# Designing a minibinder against a Chloroflexota phosphoesterase

The target is a phosphoesterase from Chloroflexota.

Target sequence: MANIMTTLGVLADTHIPDRVTQLNPRVLEIFKQAEVNAILHAGDVSIPRVLDELGQVAPVHAVQGNRDIFYLRQLPLRIELTFEGVTLGMAHGHGTFSRYMVDKIQRAIQGRLVESYLTRMLQTFPDVSVIVFGHLHVPCNFLLDGKLIFNPGSTGYPWPRNAPGTVGLLYLEQGKAPQGEIITLG

Starting minibinder: MPKVDLDNEPERQEMTMMAFDDIDDDDFRRLVRMIVDVYENGANGDTRKNIMRYLKFLMRKNGYDSDKLAYILIGYLFKYVKEILRARRQ

In silico complex, binder last:
């Protein structure tokens, strides 16, 4: 009996108020219409009011991004959760300071995106079925070695800047491959 | 600007990441290129001063107005550019 499917609302890099002033109202509308069982925020919030607002819709799980040390330092750097027997790992993905600096400068010198983010996330979460991360402001939804690799993008500050803001939905059911969906906010 | 203790290494590192993330990618690339030129082509009379001036301009453009932070950022940039360039020679 497939009577229990958990639907998760997923967002990241909201950057309120450091980049945008308010959460796009379509975020809450989408999560309400999908009847999400919980909301995952993959970091760079950046103030508690954003989590309180999301909490009006469903229970919120959040991790600390690099912008969150000032107002949300109590958030964990990583979490692992289980829904319907499906394990999920979440971290913002900014890594250690040394790794951040090396990656940032190498991208500047070479003009390329560094694929090492995926390798580091896989190493951080070797035993989960879903890996959720933020930081890049670019949506990502693909399977790798049976794991779902999922980045909801940024709600209000996407990369590149002319791309639409996004959120995600995750659909988790025991005995079935996890599925993700990226939704543009318009 | 958030209240940060720049003598506290974790807070200094987090503020550094925040500041560099706020700088536009093209501006950051230009800044890094100026520093790479020091190691590849040497410095002329005003090279380090010009790099610091440009960094401070980018910082102020993004809401950061702290000489202490500027010295911290430039120190990290030179350190890591040097390390990356040395590693590429091997």

All structures and binding effects described here are computed predictions, not measurements, however plausible they seem.

## Helix contacts and the binder's N-terminal loop

Trial 1. Threonine 16, in the binder's first helix, rests against the target's Phe97. What does mutating threonine 16 to isoleucine do?

Prediction: The mutation is predicted to be tolerated, without benefit. Isoleucine meets the same ring and finds no new partner. The starting sequence remains the working design.

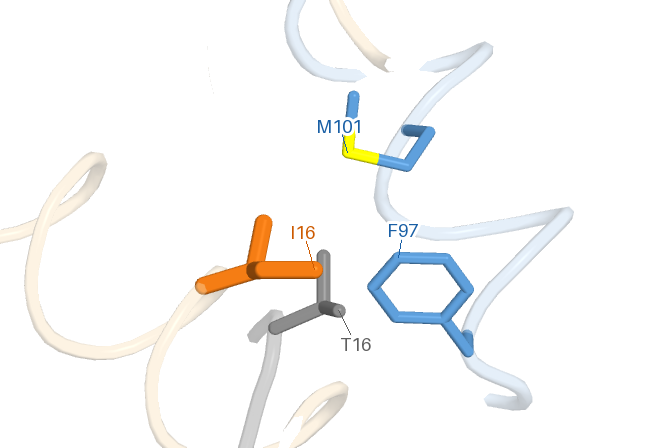
Threonine 16 to isoleucine near the target's Phe97 and Met101, with the old side chain gray, the new one orange and target residues blue. The close-ups each come from a single predicted structure, whose polar contacts are dashed; the text goes by what most predictions agree on, which may be fewer bonds.

Trial 2. In the binder's fourth helix, valine 81 touches the target's Ile105. How does valine 81 to leucine fare?

Prediction: The predicted effect is neutral, and valine stays. Leucine still reaches Ile105. The binder's Tyr80 gains contact with target Phe97 while its Val36 loses target Ile109, perhaps an even trade.

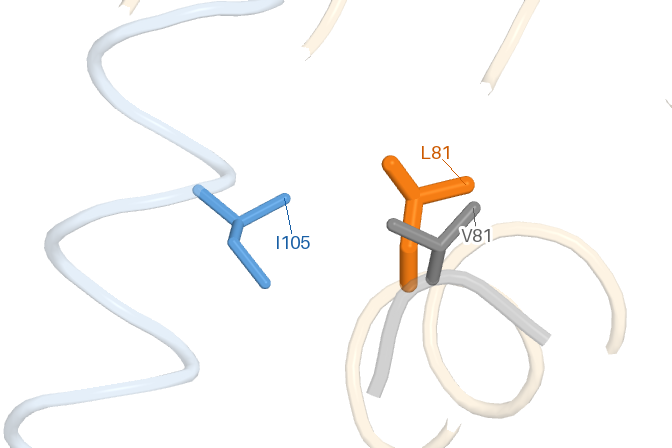
Valine 81 to leucine beside the target's Ile105.

Trial 3. Lysine 3, in the binder's N-terminal loop, has no lasting contact with the target. What follows from lysine 3 to arginine?

Prediction: Binding is expected to be about the same, so the mutation is dropped. Arginine keeps the positive charge and likewise finds no steady partner.

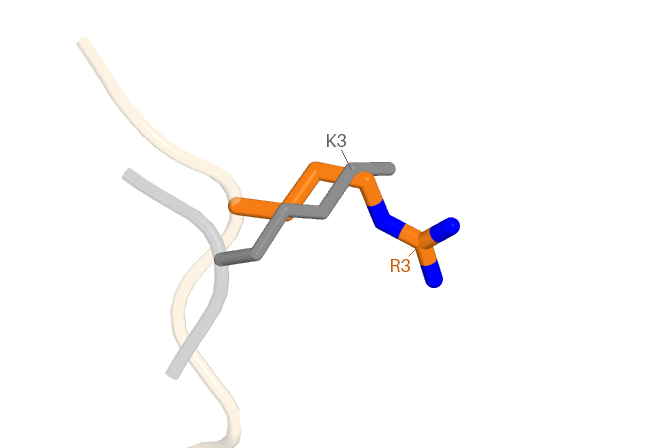
Lysine 3 to arginine, with no target residue near enough to draw.

## Around the target's Arg67 and Ile105

Trial 4. The binder's aspartate 21, in helix 1, hydrogen-bonds to target Asn66 and Tyr100 and forms a salt bridge with Lys104. Its tyrosine 80, in helix 4, lies against target Ser98, Met101 and Val102. What about aspartate 21 to serine together with tyrosine 80 to phenylalanine?

Prediction: The pair is predicted to be tolerated, no more, and is not kept. Ser21 gives up the salt bridge but hydrogen-bonds to Arg67 and, through its backbone, to Arg19 and Tyr100. Phe80 retains tyrosine's partners and adds Phe97. A loss from one mutation could be masking a gain from the other.

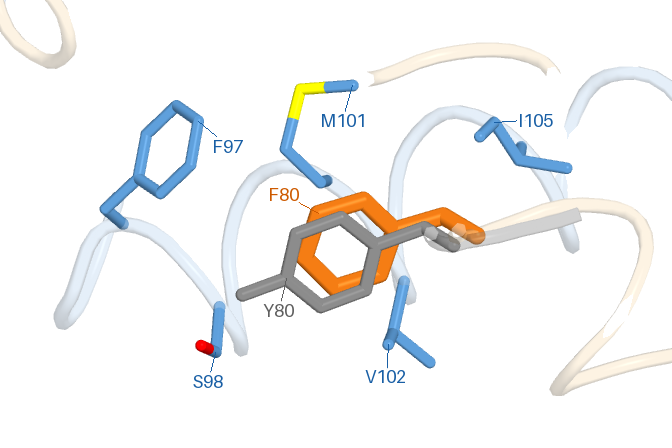
Tyrosine 80 to phenylalanine among the target's Phe97, Ser98, Met101, Val102 and Ile105.

Trial 5. Isoleucine 84, in the binder's fourth helix, contacts target Val102, Ile105 and Gln106. What is the effect of isoleucine 84 to phenylalanine?

Prediction: Little change in binding is expected, and isoleucine stays. The ring reaches Ile109 and Gln110 but leaves Val102, so it seems to shift the packing along the target helix without improving it.

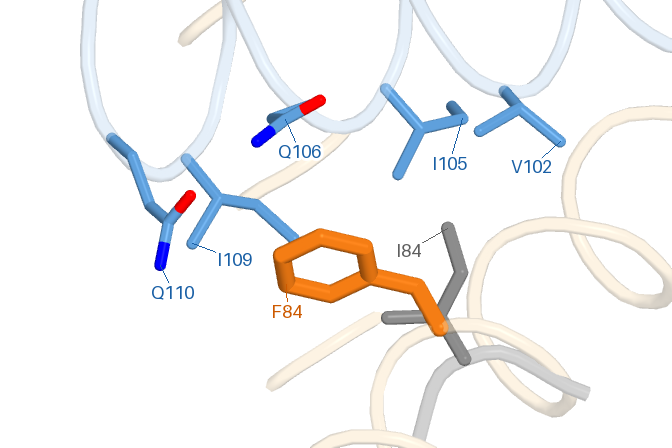
Isoleucine 84 to phenylalanine along the target's Val102, Ile105, Gln106, Ile109 and Gln110.

Trial 6. Methionine 18, in the binder's first helix, lies against the target's loop residues Arg67 and Phe70. What happens with methionine 18 to tryptophan?

Prediction: The variant is expected to be a stronger binder and becomes the working design. Trp18 keeps both partners, adds Tyr71 and makes a backbone hydrogen bond to Arg67. Its broad, flat ring probably covers this aromatic patch more fully than methionine can. The gain comes even though binder Asp21 loses its salt bridge with Lys104.

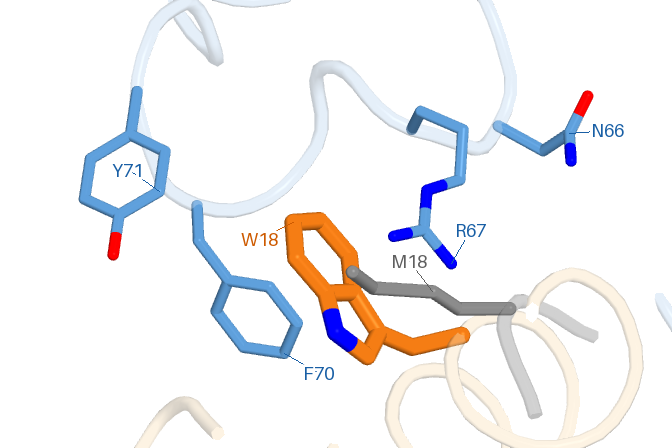
Methionine 18 to tryptophan near the target's Asn66, Arg67, Phe70 and Tyr71.

Trial 7. The binder's aspartate 21 now hydrogen-bonds to target Arg19, Asn66 and Tyr100 and touches Arg67, while sitting near the like-charged Asp44. How does aspartate 21 to threonine turn out?

Prediction: The predicted effect is negative, and aspartate stays. Thr21 bonds only to Tyr100, and binder Trp18 loses its backbone bond to Arg67. Losing the links to the target's loops may outweigh any relief from charge repulsion. Serine, tolerated as part of trial 4, does bond to both arginines, so the charge alone may not be the issue.

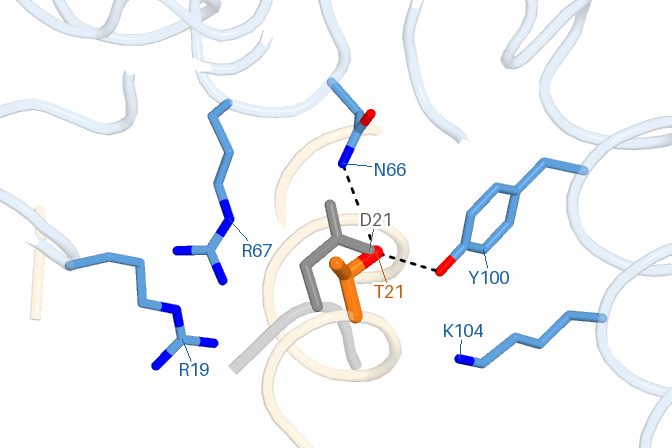
Aspartate 21 to threonine among the target's Arg19, Asn66, Arg67, Tyr100 and Lys104.

Trial 8. Binder isoleucine 84 still sits against target Val102, Ile105 and Gln106. What does isoleucine 84 to leucine bring?

Prediction: Leucine is predicted to be tolerated but offers no advantage and is set aside. It holds only Gln106. Taken with the phenylalanine result, this suggests that the exact shape of the hydrophobic side chain matters little here.

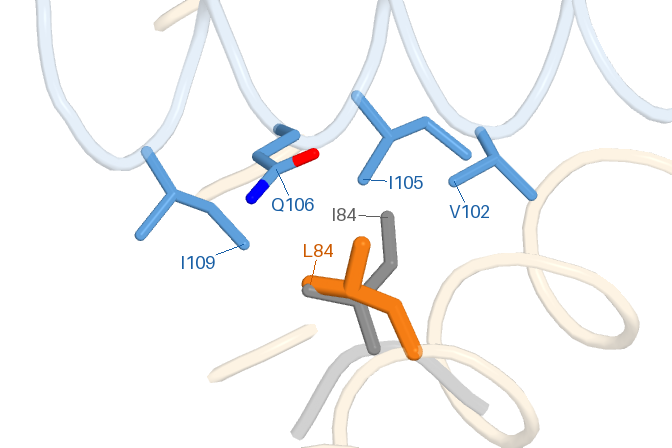
Isoleucine 84 to leucine near the target's Val102, Ile105, Gln106 and Ile109.

## The target's loops at Phe70 and Arg19

Trial 9. Proline 2, in the binder's N-terminal loop, leans on the target's Phe70. What comes of proline 2 to alanine?

Prediction: A weaker binder is expected, so proline stays. Alanine still touches Phe70, and the contacts offer no clear explanation. Proline's ring may stiffen the loop or fit the aromatic face better.

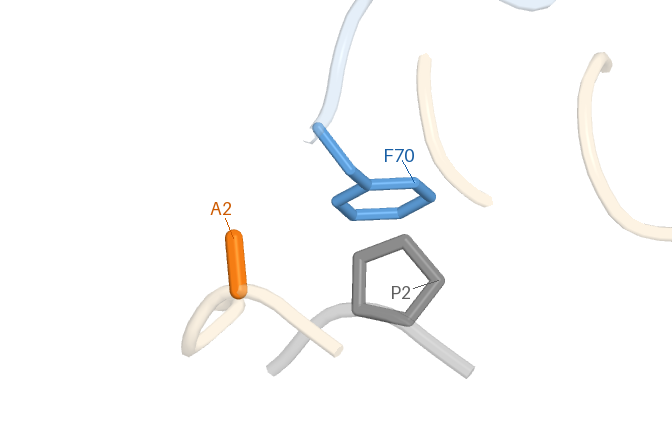
Proline 2 to alanine beside the target's Phe70, with the old binder laid onto the new pose.

Trial 10. The binder's glutamate 14, in helix 1, contacts target Ile69 and Phe70 and forms a salt bridge with Arg73. Its aspartate 25, in helix 2, touches and hydrogen-bonds to target Trp159. What do glutamate 14 to glycine and aspartate 25 to serine do together?

Prediction: The pair is predicted to be advantageous, and both mutations enter the working design. Gly14 only grazes Ile69 and Phe70, and Ser25 has no steady partner. Meanwhile, binder Glu11 reaches Phe70, Trp18 hydrogen-bonds to the backbone of Arg67, and Asp21 is no longer close to target Asp44. The smaller residues may let helix 1 settle more favorably, though neither can be credited alone.

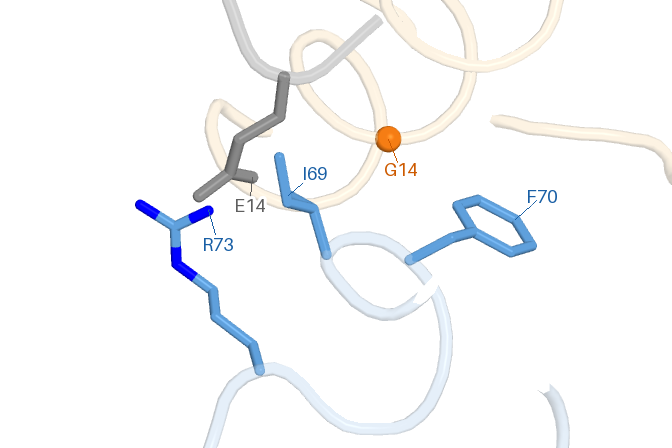
Glutamate 14 to glycine near the target's Ile69, Phe70 and Arg73.

Trial 11. Aspartate 22, in the binder's first helix, forms salt bridges with target Arg19 and Arg67. What is the result of aspartate 22 to lysine?

Prediction: The mutation is predicted to be severely damaging and is discarded. The salt bridges vanish, and lysine puts a positive charge beside Arg67. The binder's Trp18 also loses its bond to that arginine's backbone, and Glu11 leaves Phe70. Turning attraction into repulsion probably unsettles the surrounding interface.

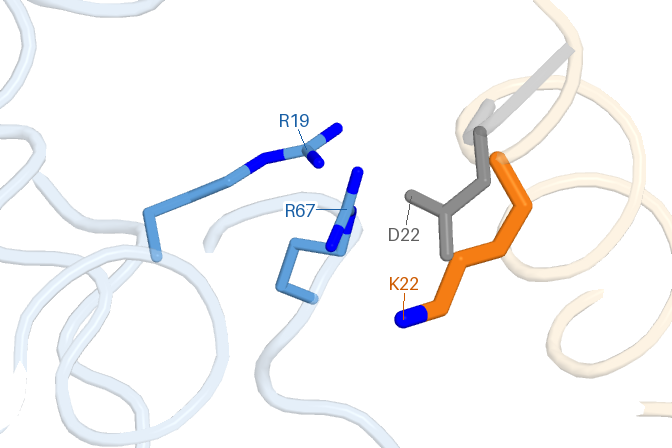
Aspartate 22 to lysine facing the target's Arg19 and Arg67.

## The target helix from Phe97 to Ala108

Trial 12. Phenylalanine 20, in the binder's first helix, touches target Met101 and makes a backbone hydrogen bond to Lys104. How does phenylalanine 20 to leucine compare?

Prediction: The predicted effect is negligible, and phenylalanine stays. Leucine nestles against Met101 and Lys104 without that hydrogen bond, suggesting that hydrophobic bulk serves here without an aromatic ring.

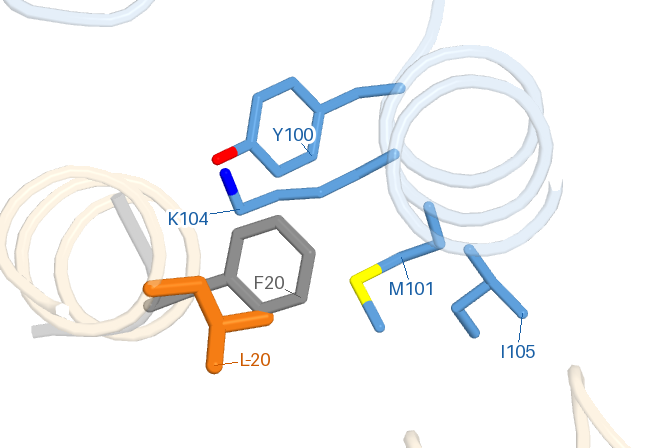
Phenylalanine 20 to leucine near the target's Tyr100, Met101, Lys104 and Ile105.

Trial 13. The binder's glutamine 13, in helix 1, rests on target Phe97, while its serine 25 has no steady contact. What about glutamine 13 to glutamate with serine 25 to glutamate?

Prediction: The predicted effect is positive, and the working design takes both. Glu13 stays on Phe97, Glu25 just brushes Arg107 and Trp159, and binder Asp21 loses a salt bridge with Arg67. These contacts do not explain the gain. Added negative charge may suit this arginine-rich surface, but each mutation's share is unknown.

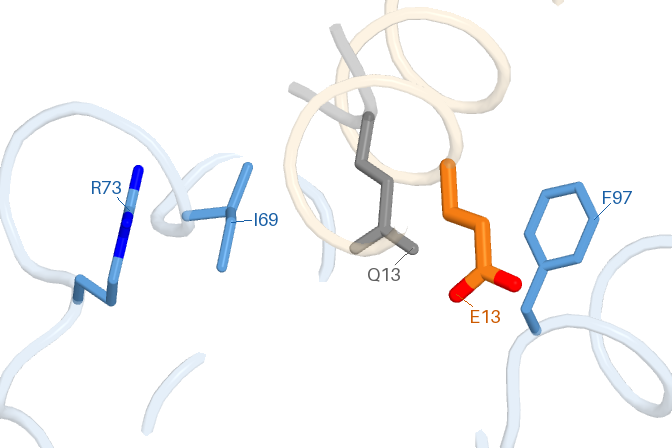
Glutamine 13 to glutamate near the target's Ile69, Arg73 and Phe97.

Trial 14. Phenylalanine 28, in the binder's second helix, lies across target Lys104, Ile105 and Ala108. What does phenylalanine 28 to tyrosine do?

Prediction: Tyrosine is expected to give a stronger binder and joins the working design. It stays against Lys104 and Ala108 and hydrogen-bonds to the backbone of Lys104, while binder Phe20 takes over contact with Ile105. Binder Asp21 gains a salt bridge with Arg19 but loses its bond to Asn66. The added hydroxyl likely helps by fixing the ring to the target helix.

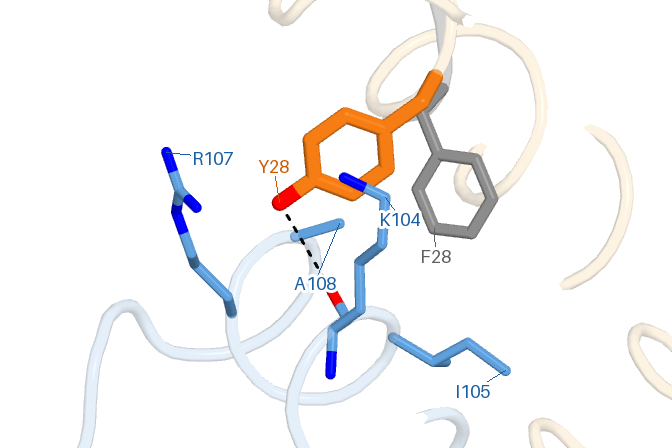
Phenylalanine 28 to tyrosine beside the target's Lys104, Ile105, Arg107 and Ala108.

Trial 15. The binder's threonine 16 still rests on target Phe97. How does threonine 16 to valine fare?

Prediction: This mutation is predicted to be damaging, and threonine stays. Valine touches both Phe97 and Met101, but binder Tyr28 loses its hydrogen bond to the Lys104 backbone, which may account for the decline. Isoleucine is tolerated in the starting design, so losing threonine's hydroxyl is not a sufficient explanation.

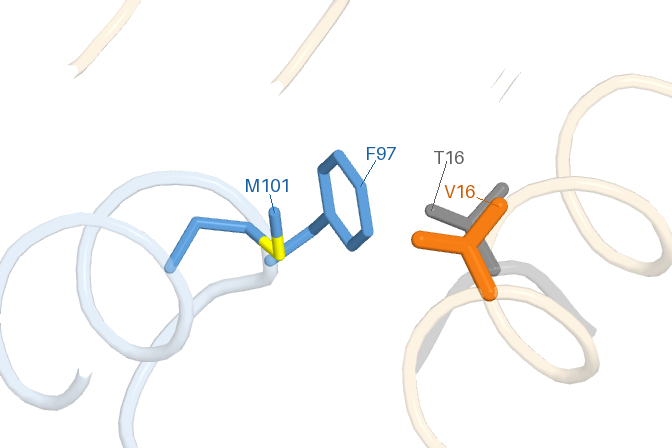
Threonine 16 to valine beside the target's Phe97 and Met101.

## The whole interface

The best design overall comes from trial 14. It carries glutamine 13 to glutamate, glutamate 14 to glycine, methionine 18 to tryptophan, aspartate 25 to glutamate (by way of serine) and phenylalanine 28 to tyrosine. It is expected to be a far stronger binder than the start, and its interface is modelled with confidence.

Final sequence: MPKVDLDNEPEREGMTMWAFDDIDEDDYRRLVRMIVDVYENGANGDTRKNIMRYLKFLMRKNGYDSDKLAYILIGYLFKYVKEILRARRQ

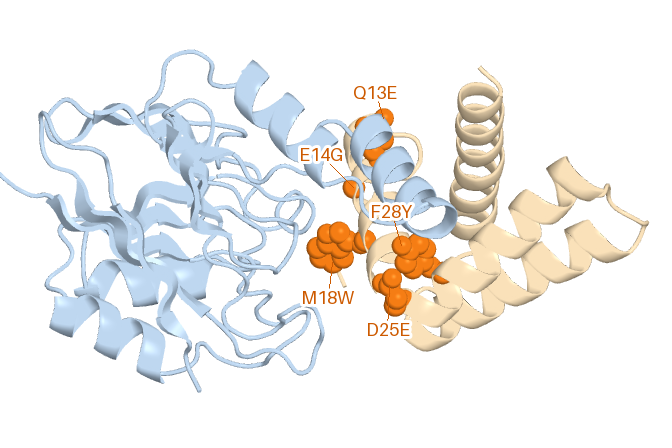
The final complex, with the target pale blue, the binder pale orange and side chains that differ from the start as orange spheres.

What does this target want from a binder?

At the target's Arg67, Phe70 and Tyr71, the predictions favor a large aromatic side chain, the binder's Trp18, with Pro2 close by. Facing Arg19 and Arg67, they favor an acid at binder position 22 and a residue at 21 that bonds to the target's loops, as aspartate does.

Along the target helix, they favor Tyr28, which combines packing with a hydrogen bond to the Lys104 backbone. The binder's Phe20, Val32, Val36, Tyr80 and Ile84 supply a hydrophobic surface, with some freedom of shape at 20 and 84. Glu13, Gly14 and Glu25 are supported only through paired mutations, although Glu25 forms a salt bridge with target Arg107 in the final model.

Above all, the predictions argue against a positive charge at binder position 22. They also disfavor threonine at 21, alanine at 2 and valine at 16.